Engineering an antibody Fv against a bacterial ATPase

A histidine on a loop, with a ring that can both donate and accept hydrogen bonds, is the most distinctive residue of the site considered here. The site belongs to a bacterial ATPase and also includes largely nonpolar strands, charged loop residues and part of a helix.

Target sequence: MKQTTWSDEGYTLHHYRDKDQDEVDIVVEDEHGALVGIEVKASATVHANDFKGMRKLLDTCGDDLKLGIVMYDGTKVVPFGDRLFAAPMSCLWV

Starting Fv: VH: EVQLVESGGGLVQPGGSLRLSCAASGFTSSNLLIHWVRQAPGKGLEWVAYIATVIDSTSYADSVKGRFTISADTSKNTAYLQMNSLRAEDTAVYYCARISETYSSDYPYGFAYWGQGTLVTVSS VL: DIQMTQSPSSLSASVGDRVTITCRASQSIGDDLAWYQQKPGKAPKLLIYSASSLASGVPSRFSGSRSGTDFTLTISSLQPEDFATYYCQQLHGLPEVTFGQGTKVEIK

A model of the two together, with the target as the first chain:
């Protein structure tokens, strides 16, 4: 039997890239098809353009994309939309 | 279609408390991303607080930190601002506001949606 | 603590005039600035986002520009419905935003 992460471990990992080379580093899919997009940026600042790949993923997936996060080297959670946020990388390892 | 409605304003004595509500409707997501902005009579706009329910994030202006608490009930699509230890300088019209939804690559990074405001008067 | 210094605090103008309002940020904020129009007894209305992008339904006589930390709202030909108070807002320090103190545009 394939060791499917969708049924037992509950998660599948993807990488998203469209033909314009806009990308999301990691897309986590749960067993119900809900998606979370994760980018990592080695910078203390995040701008709206850093969400270009995430917004294309949102356009493609609609309500299935529950959250899009750009992890960055700053200290604050910054909202770029009702489902799009920049978050400190420390949130990932704490 | 998309609507923010504030309620709960009124007259209160200094040191008193009041709870404001911001009811959201017409948005395609049940996530709440709500900012509170106030405007004292004849004065400019002052940001007060924000809540983003999807990641349990809140933040407050220094002028209200420790006295105001923002919360939400996503089952009612409503954000709340609990205001304690009220002072005369808290007298203002209180607006709730938010940025546009994220369903478009061309959405504005500004407060595209505002409620009508609710007046809070702190007076003896 | 990003402060926005808006000028002038008020101005008088006639219909047809070109009106310019400025905001200066206390530090670099890129294009993370919005402009709002507010009429008495009403909520603010978004005019400009990202320093220069026109919000939906806003007439093309409104424009925004940036030079470094200086931001300008221009009304190319003032109309009767443009008499209002205008605010700039920085969105660089999100979620903590700050507004300029406002510019009241009055009929001469």
């Amino acid at each position: 039997m394939k060791q499917t992460t969708w049924s037992d471990e509950g998660y599948t990992l993807h990488h998203y890239r469209d033909k314009d080379q806009d990308e999301v580093d990691i897309v986590v899919e749960d067993e119900h098809g809900a998606l979370v997009g994760i980018e990592v940026k080695a910078s203390a600042t995040v701008h709206a353009n850093d969400f270009k790949g995430m917004r294309k993923l949102l356009d493609t997936c609609g309500d299935d994309l529950k959250l899009g996060i750009v992890m960055y080297d700053g200290t604050k959670v910054v909202p770029f939309g009702d489902r799009l946020f920049a978050a400190p990388m420390s949130c990932l390892w704490v | 279609e998309v609507q923010l409605v504030e309620s709960g304003g009124g007259l209160v004595q200094p040191g008193g408390s009041l709870r404001l509500s911001c009811a959201a409707s017409g948005f395609t997501s049940s996530n709440l991303l709500i900012h509170w902005v106030r405007q004292a009579p004849g004065k400019g706009l002052e940001w007060v607080a924000y809540i983003a329910t999807v990641i349990d994030s809140t933040s407050y202006a220094d002028s209200v930190k420790g006295r105001f608490t923002i919360s939400a009930d996503t089952s009612k699509n409503t954000a709340y601002l609990q205001m304690n230890s009220l002072r005369a300088e808290d007298t203002a019209v209180y607006y709730c506001a938010r940025i546009s939804e994220t369903y478009s690559s061309d959405y504005p990074y500004g407060f595209a949606y505002w409620g009508q405001g609710t007046l809070v008067t702190v007076s003896s | 603590d990003i402060q926005m210094t808006q000028s002038p605090s008020s101005l008088s103008a006639s219909v047809g005039d070109r009106v310019t309002i400025t905001c200066r940020a206390s530090q670099s904020i890129g294009d993370d600035l919005a402009w709002y129009q507010q009429k008495p007894g009403k909520a603010p209305k978004l005019l400009i986002y990202s320093a220069s992008s026109l919000a939906s339904g806003v007439p093309s006589r409104f424009s925004g520009s940036r030079s470094g930390t200086d931001f300008t709202l221009t009304i190319s030909s003032l109309q009767p419905e443009d008499f209002a108070t205008y605010y700039c807002q920085q969105l660089h320090g999100l979620p903590e935003v700050t507004f300029g103190q406002g510019t009241k545009v009055e009929i001469k």

Every structure and every effect on binding below comes from computation, not experiment. The prefixes H: and L: mark the binder's heavy and light chains, and residues without a prefix belong to the target. Numbering is sequential along each chain and follows no antibody scheme. Each trial modifies the best design so far, called the parent sequence.

Trial 1. Asparagine goes in place of H:Ile55 in CDR-H2, and leucine in place of H:Tyr107 in CDR-H3. The starting Fv cannot be placed reliably on the target, so its contacts are unknown. After these replacements, the binder is predicted to hold the target more loosely than the parent sequence does. The variant's position is also uncertain, and the loss cannot be traced to either site.

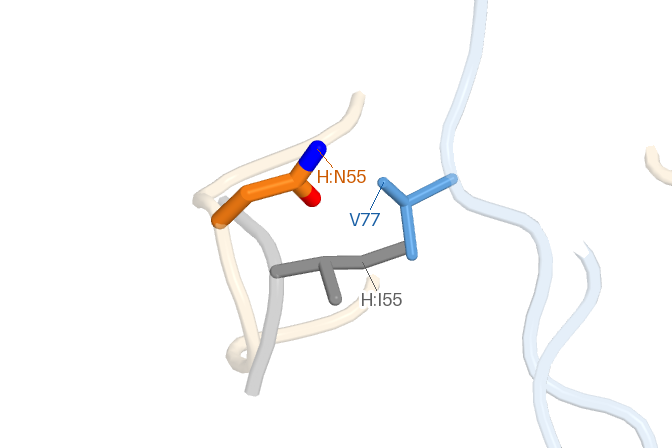
Asparagine in place of H:Ile55 near Val77, with the old binder overlaid on the new pose (old side chain gray, new one orange, target residues blue). Throughout, dashed lines are the polar contacts of just the one model drawn; a bond that most other predictions lack is treated as absent in the text.

Trial 2. Alanine in place of H:Leu33 shortens a CDR-H1 side chain, while tyrosine in place of H:Thr102 adds a ring to CDR-H3. The variant shows reduced predicted binding. Lost nonpolar surface and added bulk are both possible causes, but no dependable structure distinguishes them.

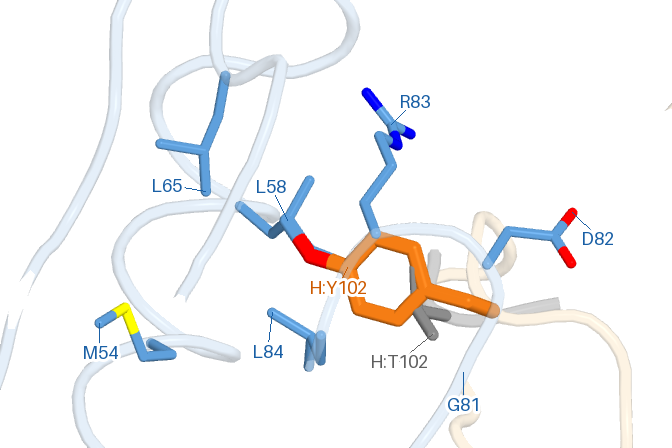
Tyrosine in place of H:Thr102, with target residues including Leu58, Asp82 and Arg83.

Trial 3. Aspartate in place of H:Ser29 and arginine in place of H:Tyr103 put opposite charges into CDR-H1 and CDR-H3. Evaluated for its effect on binding, the pair is predicted to be unfavorable. Charges are costly to bury without a partner, although the model is too uncertain to show whether that happens here.

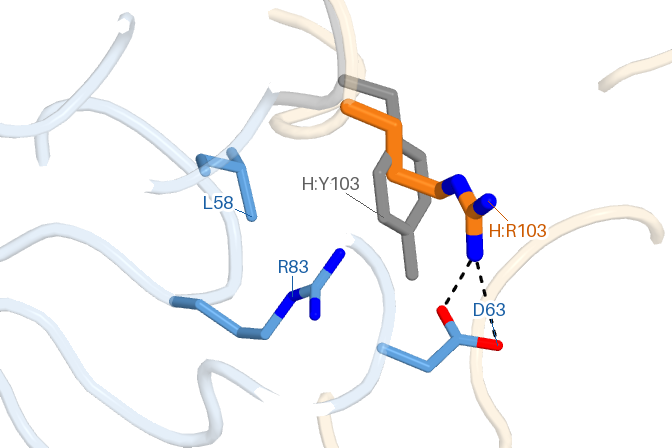
Arginine in place of H:Tyr103, with Leu58, Asp63 and Arg83.

Trial 4. Glutamine in place of H:Asn31 lengthens an amide in CDR-H1, and isoleucine in place of L:Leu94 moves a branch point in CDR-L3. The computed effect on binding, judged against the parent sequence, is neutral. Both replacements preserve side-chain character, which may explain the result, and neither is kept.

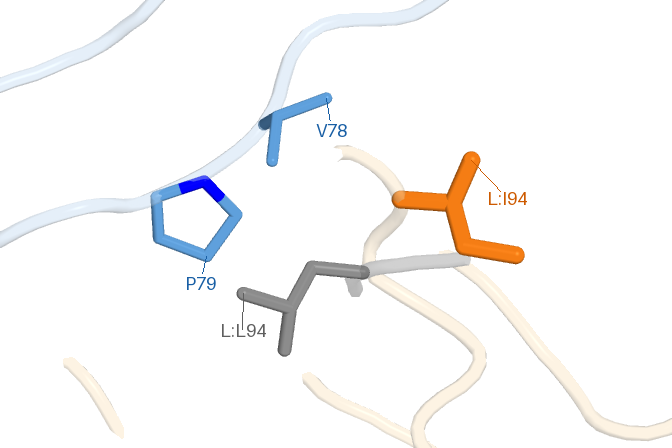
Isoleucine in place of L:Leu94, with Val78 and Pro79.

Trial 5. Within CDR-H3, tyrosine in place of H:Ser104 adds a ring, and phenylalanine in place of H:Tyr107 removes a hydroxyl. Grafting them onto the parent sequence leaves its modelled grip about the same. The binding geometry remains unresolved, and the pair is set aside.

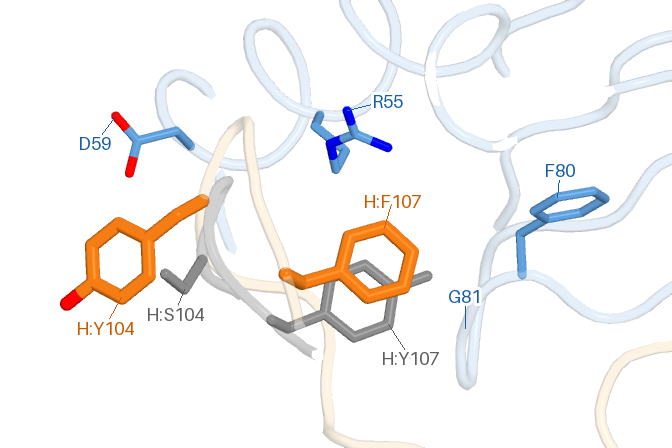
Phenylalanine in place of H:Tyr107 and tyrosine in place of H:Ser104, with Arg55, Asp59, Phe80 and Gly81.

Trial 6. Arginine in place of H:Glu101, aspartate in place of H:Tyr109 and lysine in place of L:Pro95 alter the charge of both CDR3 loops. After these replacements, the binder is expected to hold on more loosely than the parent sequence. No trustworthy contacts are available to explain why.

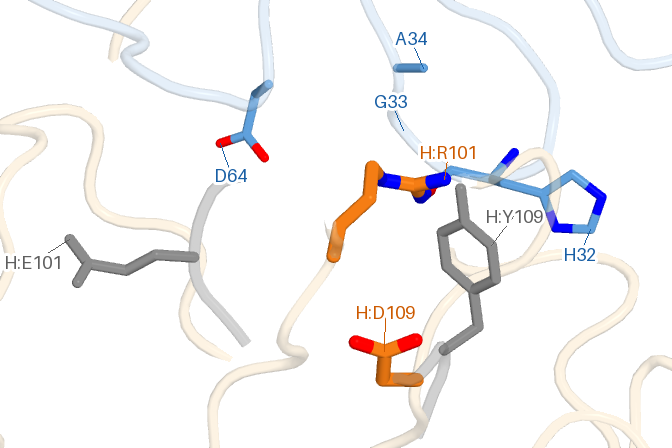
Arginine in place of H:Glu101 and aspartate in place of H:Tyr109, with His32, Gly33, Ala34 and Asp64 and the old binder overlaid on the new pose.

Trial 7. Tryptophan goes in place of H:Leu33, leucine in place of H:Tyr50 and asparagine in place of H:Ser104, one in each heavy-chain CDR. This variant shows reduced binding in the prediction. Moving aromatic bulk between loops may spoil the fit, but the complex is too poorly defined to confirm that.

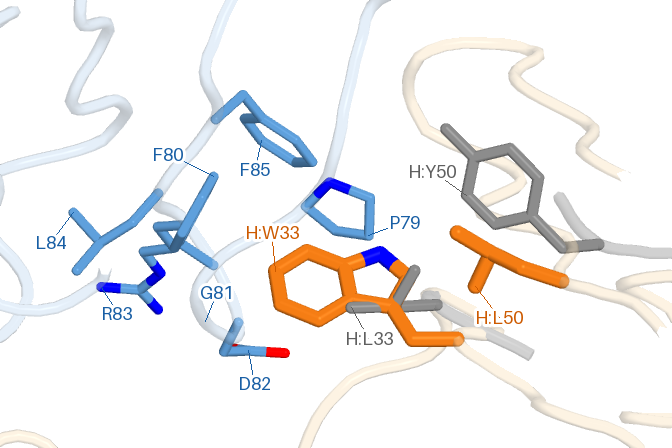
Tryptophan in place of H:Leu33 and leucine in place of H:Tyr50, with the target segment from Pro79 to Phe85.

Trial 8. Serine in place of H:Thr102 and histidine in place of H:Tyr109 trim CDR-H3, while serine in place of L:Asp32 removes a charge from CDR-L1. The set is evaluated for binding, and the computed call is neutral. With the Fv still lacking a clear orientation, this says little about what the positions tolerate in a formed interface. None of the three is retained.

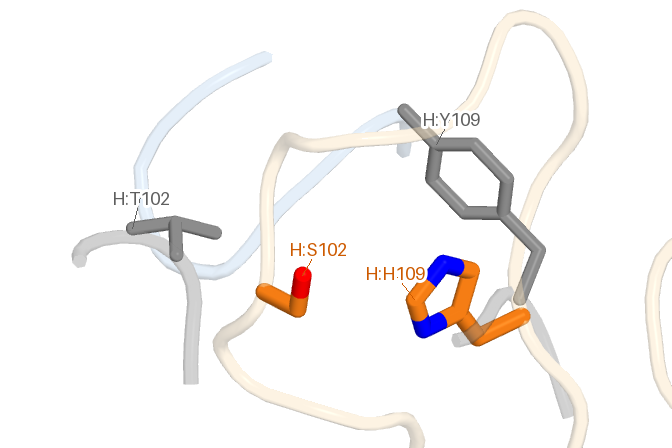
Serine in place of H:Thr102 and histidine in place of H:Tyr109, with the old binder overlaid on the new pose and no target residue near enough to draw.

Trial 9. Aspartate in place of H:Val54 and threonine in place of H:Ile55 make the tip of CDR-H2 more polar. The predicted effect, judged against the parent sequence, is a reduction in binding, so the starting Fv remains the parent. Together with trial 1, this suggests that the tip needs nonpolar surface, although neither trial isolates a replacement or yields reliable contacts.

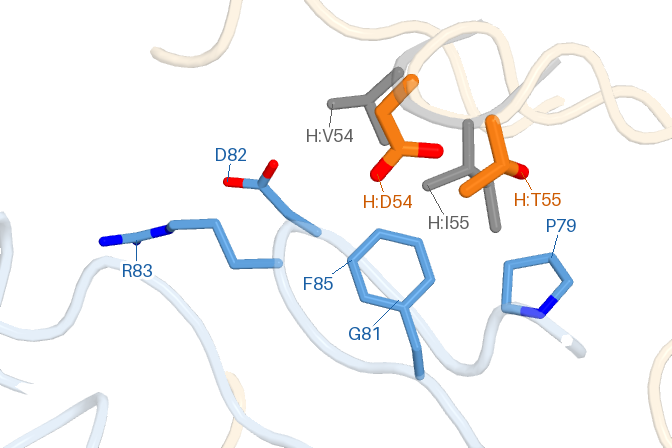
Aspartate in place of H:Val54 and threonine in place of H:Ile55, with Pro79, Asp82, Arg83 and Phe85 and the old binder overlaid on the new pose.

Trial 10. Asparagine goes in place of H:Ser57 in CDR-H2, and glutamine in place of H:Tyr109 in CDR-H3. Grafting the two amides onto the parent sequence improves its predicted grip, and both are carried forward. The complex now has a credible geometry, in which H:Asn57 rests against the strand residue Val77 and H:Gln109 grazes Phe80. Asparagine may offer more packing surface than serine, or glutamine may fit where a rigid ring does not. Their contributions cannot be separated.

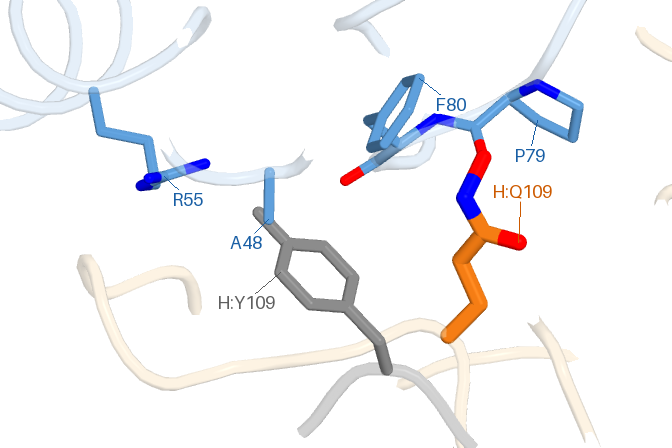
Glutamine in place of H:Tyr109, with Ala48, Arg55, Pro79 and Phe80.

Trial 11. Tryptophan goes in place of H:Ile55, which lies against Leu67, Val77 and Phe85, and isoleucine in place of L:Leu94, which meets Pro79. After these replacements, the modelled binder holds the target more loosely than the parent sequence does, and both are dropped. The Fv can no longer be positioned with confidence. An indole may be too large for this nonpolar strand patch, although the light-chain replacement could also contribute.

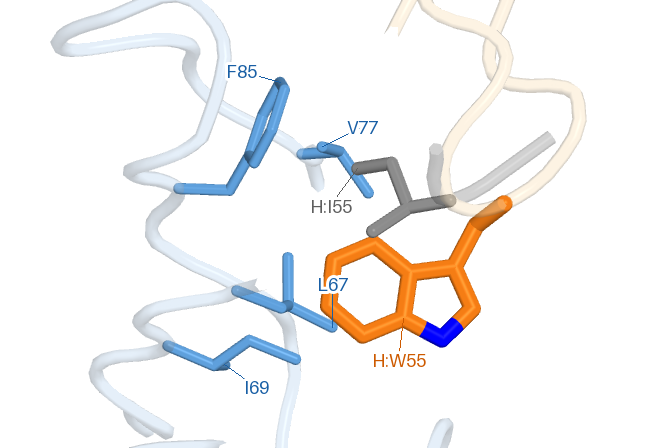
Tryptophan in place of H:Ile55, overlaid on the parent's pose, with Leu67, Ile69, Val77 and Phe85.

Trial 12. Phenylalanine goes in place of H:Asn31, tyrosine in place of H:Ser105 and leucine in place of L:Pro95. The asparagine skims Lys66, Asp82 and Arg83, the serine just reaches Arg55, and the proline has no consistent partner. The variant shows essentially unchanged predicted binding and is not kept. H:Phe31 now leans on Arg83, H:Tyr105 on Lys56, and L:Leu95 on Lys76 and Val78. L:Leu94 gains contact with Phe80 and a hydrogen bond between its backbone and that of Pro79. However, H:Val54 leaves Leu67 and H:Ile55 leaves Val77, so losses on the strands may cancel the gains.

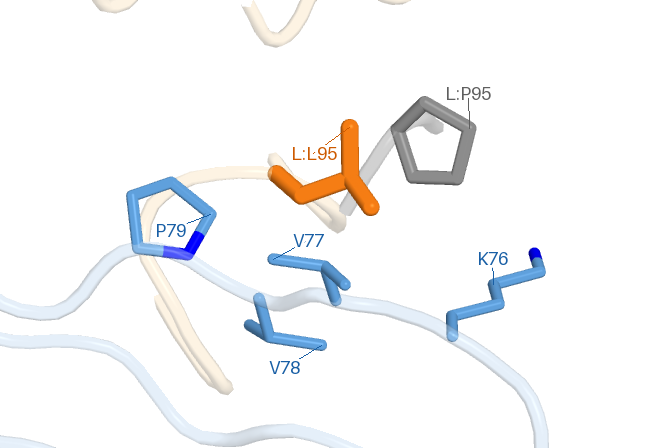
Leucine in place of L:Pro95, with Lys76, Val77, Val78 and Pro79.

Trial 13. Isoleucine goes in place of H:Leu33, glycine in place of H:Tyr50 and lysine in place of H:Tyr103. In the parent, H:Leu33 sits against Asp82, H:Tyr50 covers Pro79, and H:Tyr103 brushes Leu58, Asp59, Asp82 and Arg83. Evaluated for binding, the set is predicted to be strongly unfavorable and is discarded. No reliable arrangement of the complex survives. Aromatic rings pack well against proline, so removing the H:Tyr50 side chain is a plausible cause, but the other replacements may share the blame.

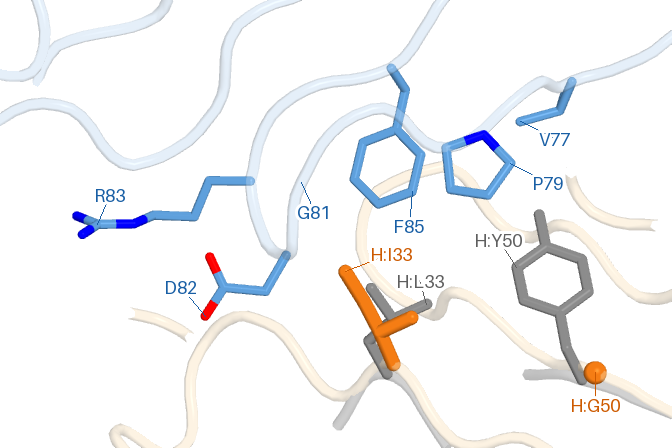
Isoleucine in place of H:Leu33 and glycine in place of H:Tyr50, overlaid on the parent's pose, with target residues including Pro79, Gly81 and Asp82.

Trial 14. Lysine goes in place of H:Asn31, leucine in place of H:Ala52 and glutamine in place of L:His92. The asparagine lightly contacts Lys66, Asp82 and Arg83, the alanine meets Phe85, and the histidine makes no lasting contact. The computed effect on binding, judged against the parent sequence, is a large improvement, and all three are carried forward. H:Leu52 spans Asp82 and Phe85, L:Gln92 hydrogen-bonds to His47, and H:Lys31 only grazes Asp82. The backbone of H:Leu33 now hydrogen-bonds to Asp82, replacing a packing contact, while L:Asp32 settles against His47 and bonds to the Ala48 backbone. H:Val54 loses Phe85, and H:Ile55 loses Leu67. Fuller packing at H:Leu52 and polar anchoring around His47 probably outweigh these losses, though no single replacement can be credited.

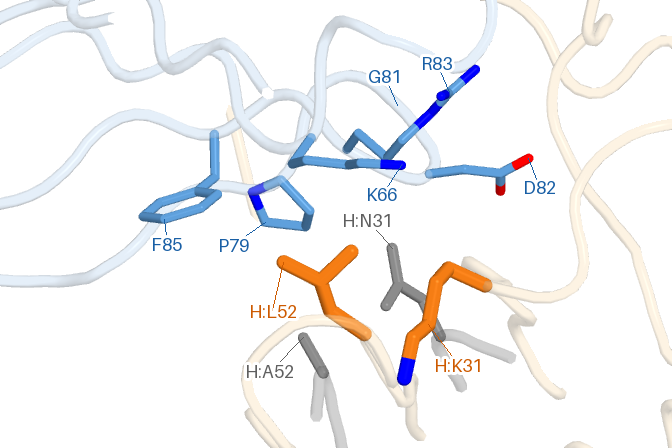
Leucine in place of H:Ala52 and lysine in place of H:Asn31, with target residues including Lys66, Asp82, Arg83 and Phe85.

Trial 15. Histidine goes in place of H:Tyr50, the ring over Pro79, and leucine in place of L:Gln92, the hydrogen-bond partner of His47. Grafting them onto the parent sequence loosens its predicted grip, so neither stays. H:His50 still meets Pro79, and L:Leu92 lies against Thr45 and His47. Further packing joins H:Ser29 to Asp82, H:Val54 to Phe85 and H:Gln109 to Phe80. Yet the glutamine's hydrogen bond is gone, as is the bond from L:Asp32 to Ala48. Extra packing apparently fails to repay these polar losses, although the smaller ring of H:His50 may matter too.

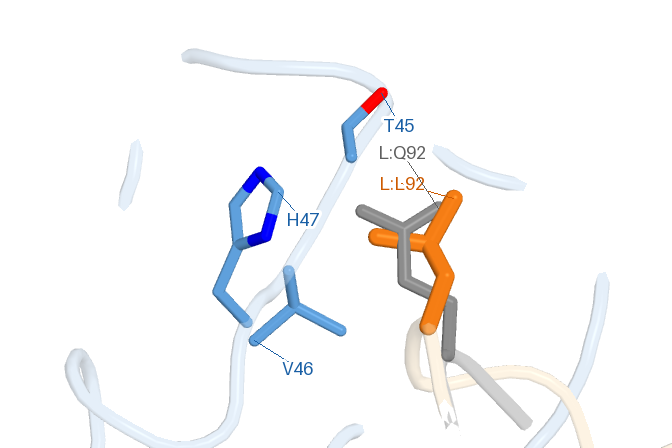
Leucine in place of L:Gln92, with Thr45, Val46 and His47.

Trial 16. Leucine goes in place of L:Ile29 in CDR-L1, whose backbone hydrogen-bonds to His47, and glycine in place of L:Leu94, which rests on Pro79. After these replacements, the binder is predicted to hold the target more tightly than the parent sequence does, and both are kept. L:Leu29 only brushes His47, L:Gly94 scarcely reaches Val78, and L:Asp32 loses a hydrogen bond to His47. These contacts do not explain the gain. One possibility is that glycine lets CDR-L3 adopt a less strained shape.

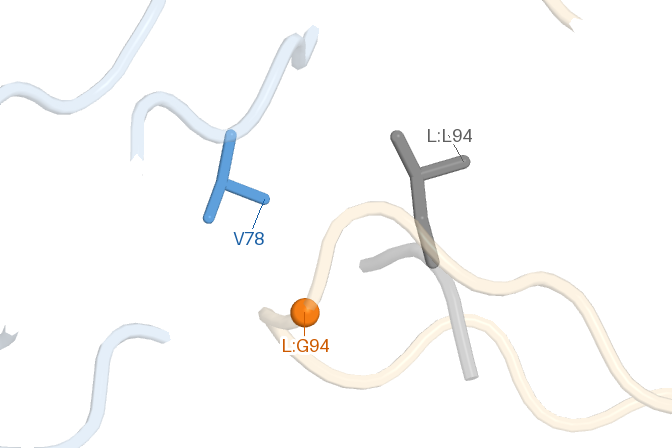
Glycine in place of L:Leu94 near Val78, with the old binder overlaid on the new pose.

The design from trial 16 is the best overall. It carries H:Lys31, H:Leu52, H:Asn57, H:Gln109, L:Leu29, L:Gln92 and L:Gly94. Its predicted binding is far better than that of the starting Fv, and its interface is modelled with moderate confidence.

Final Fv: VH: EVQLVESGGGLVQPGGSLRLSCAASGFTSSKLLIHWVRQAPGKGLEWVAYILTVIDNTSYADSVKGRFTISADTSKNTAYLQMNSLRAEDTAVYYCARISETYSSDYPQGFAYWGQGTLVTVSS VL: DIQMTQSPSSLSASVGDRVTITCRASQSLGDDLAWYQQKPGKAPKLLIYSASSLASGVPSRFSGSRSGTDFTLTISSLQPEDFATYYCQQLQGGPEVTFGQGTKVEIK

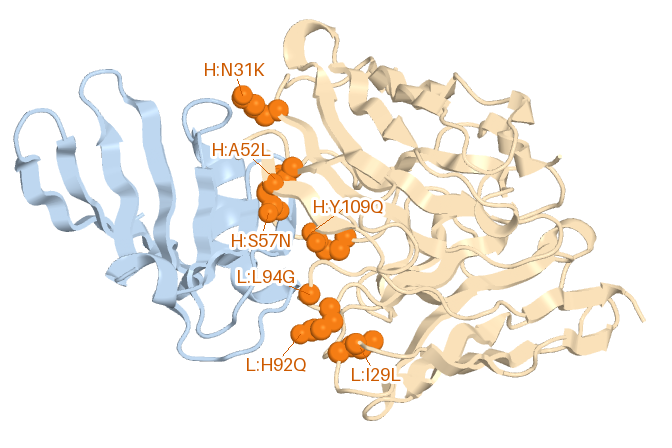
The whole final complex, with the target pale blue, the binder pale orange and side chains that differ from the start as orange spheres.

On the target's strands, the predictions favor an aromatic ring accompanied by medium-sized aliphatic side chains. H:Tyr50 and H:Leu33 cover Pro79, H:Leu52 and H:Ile55 meet Phe85, and H:Val54 reaches Leu67 and the loop residue Arg83. Amides extend the packing, with H:Asn57 on Val77 and H:Gln109 on the helical Ala48, while H:Tyr107 lies against Arg55 and L:Pro95 against Lys76.

On the loops, the predictions favor specific polar partners. Asp82 takes a salt bridge from H:Arg98 and a hydrogen bond from the H:Leu33 backbone. L:Gln92 bonds to His47 and the Val46 backbone, supported by L:Asp32, which rests on His47 and bonds to the Ala48 backbone.

Because every trial combines replacements, the cautions are inferences. The predictions favor keeping H:Val54 and H:Ile55 nonpolar and moderate in size, preserving the ring of H:Tyr50 and the amide of L:Gln92, and avoiding bulk that adds new contacts at the expense of strand packing or loop hydrogen bonds.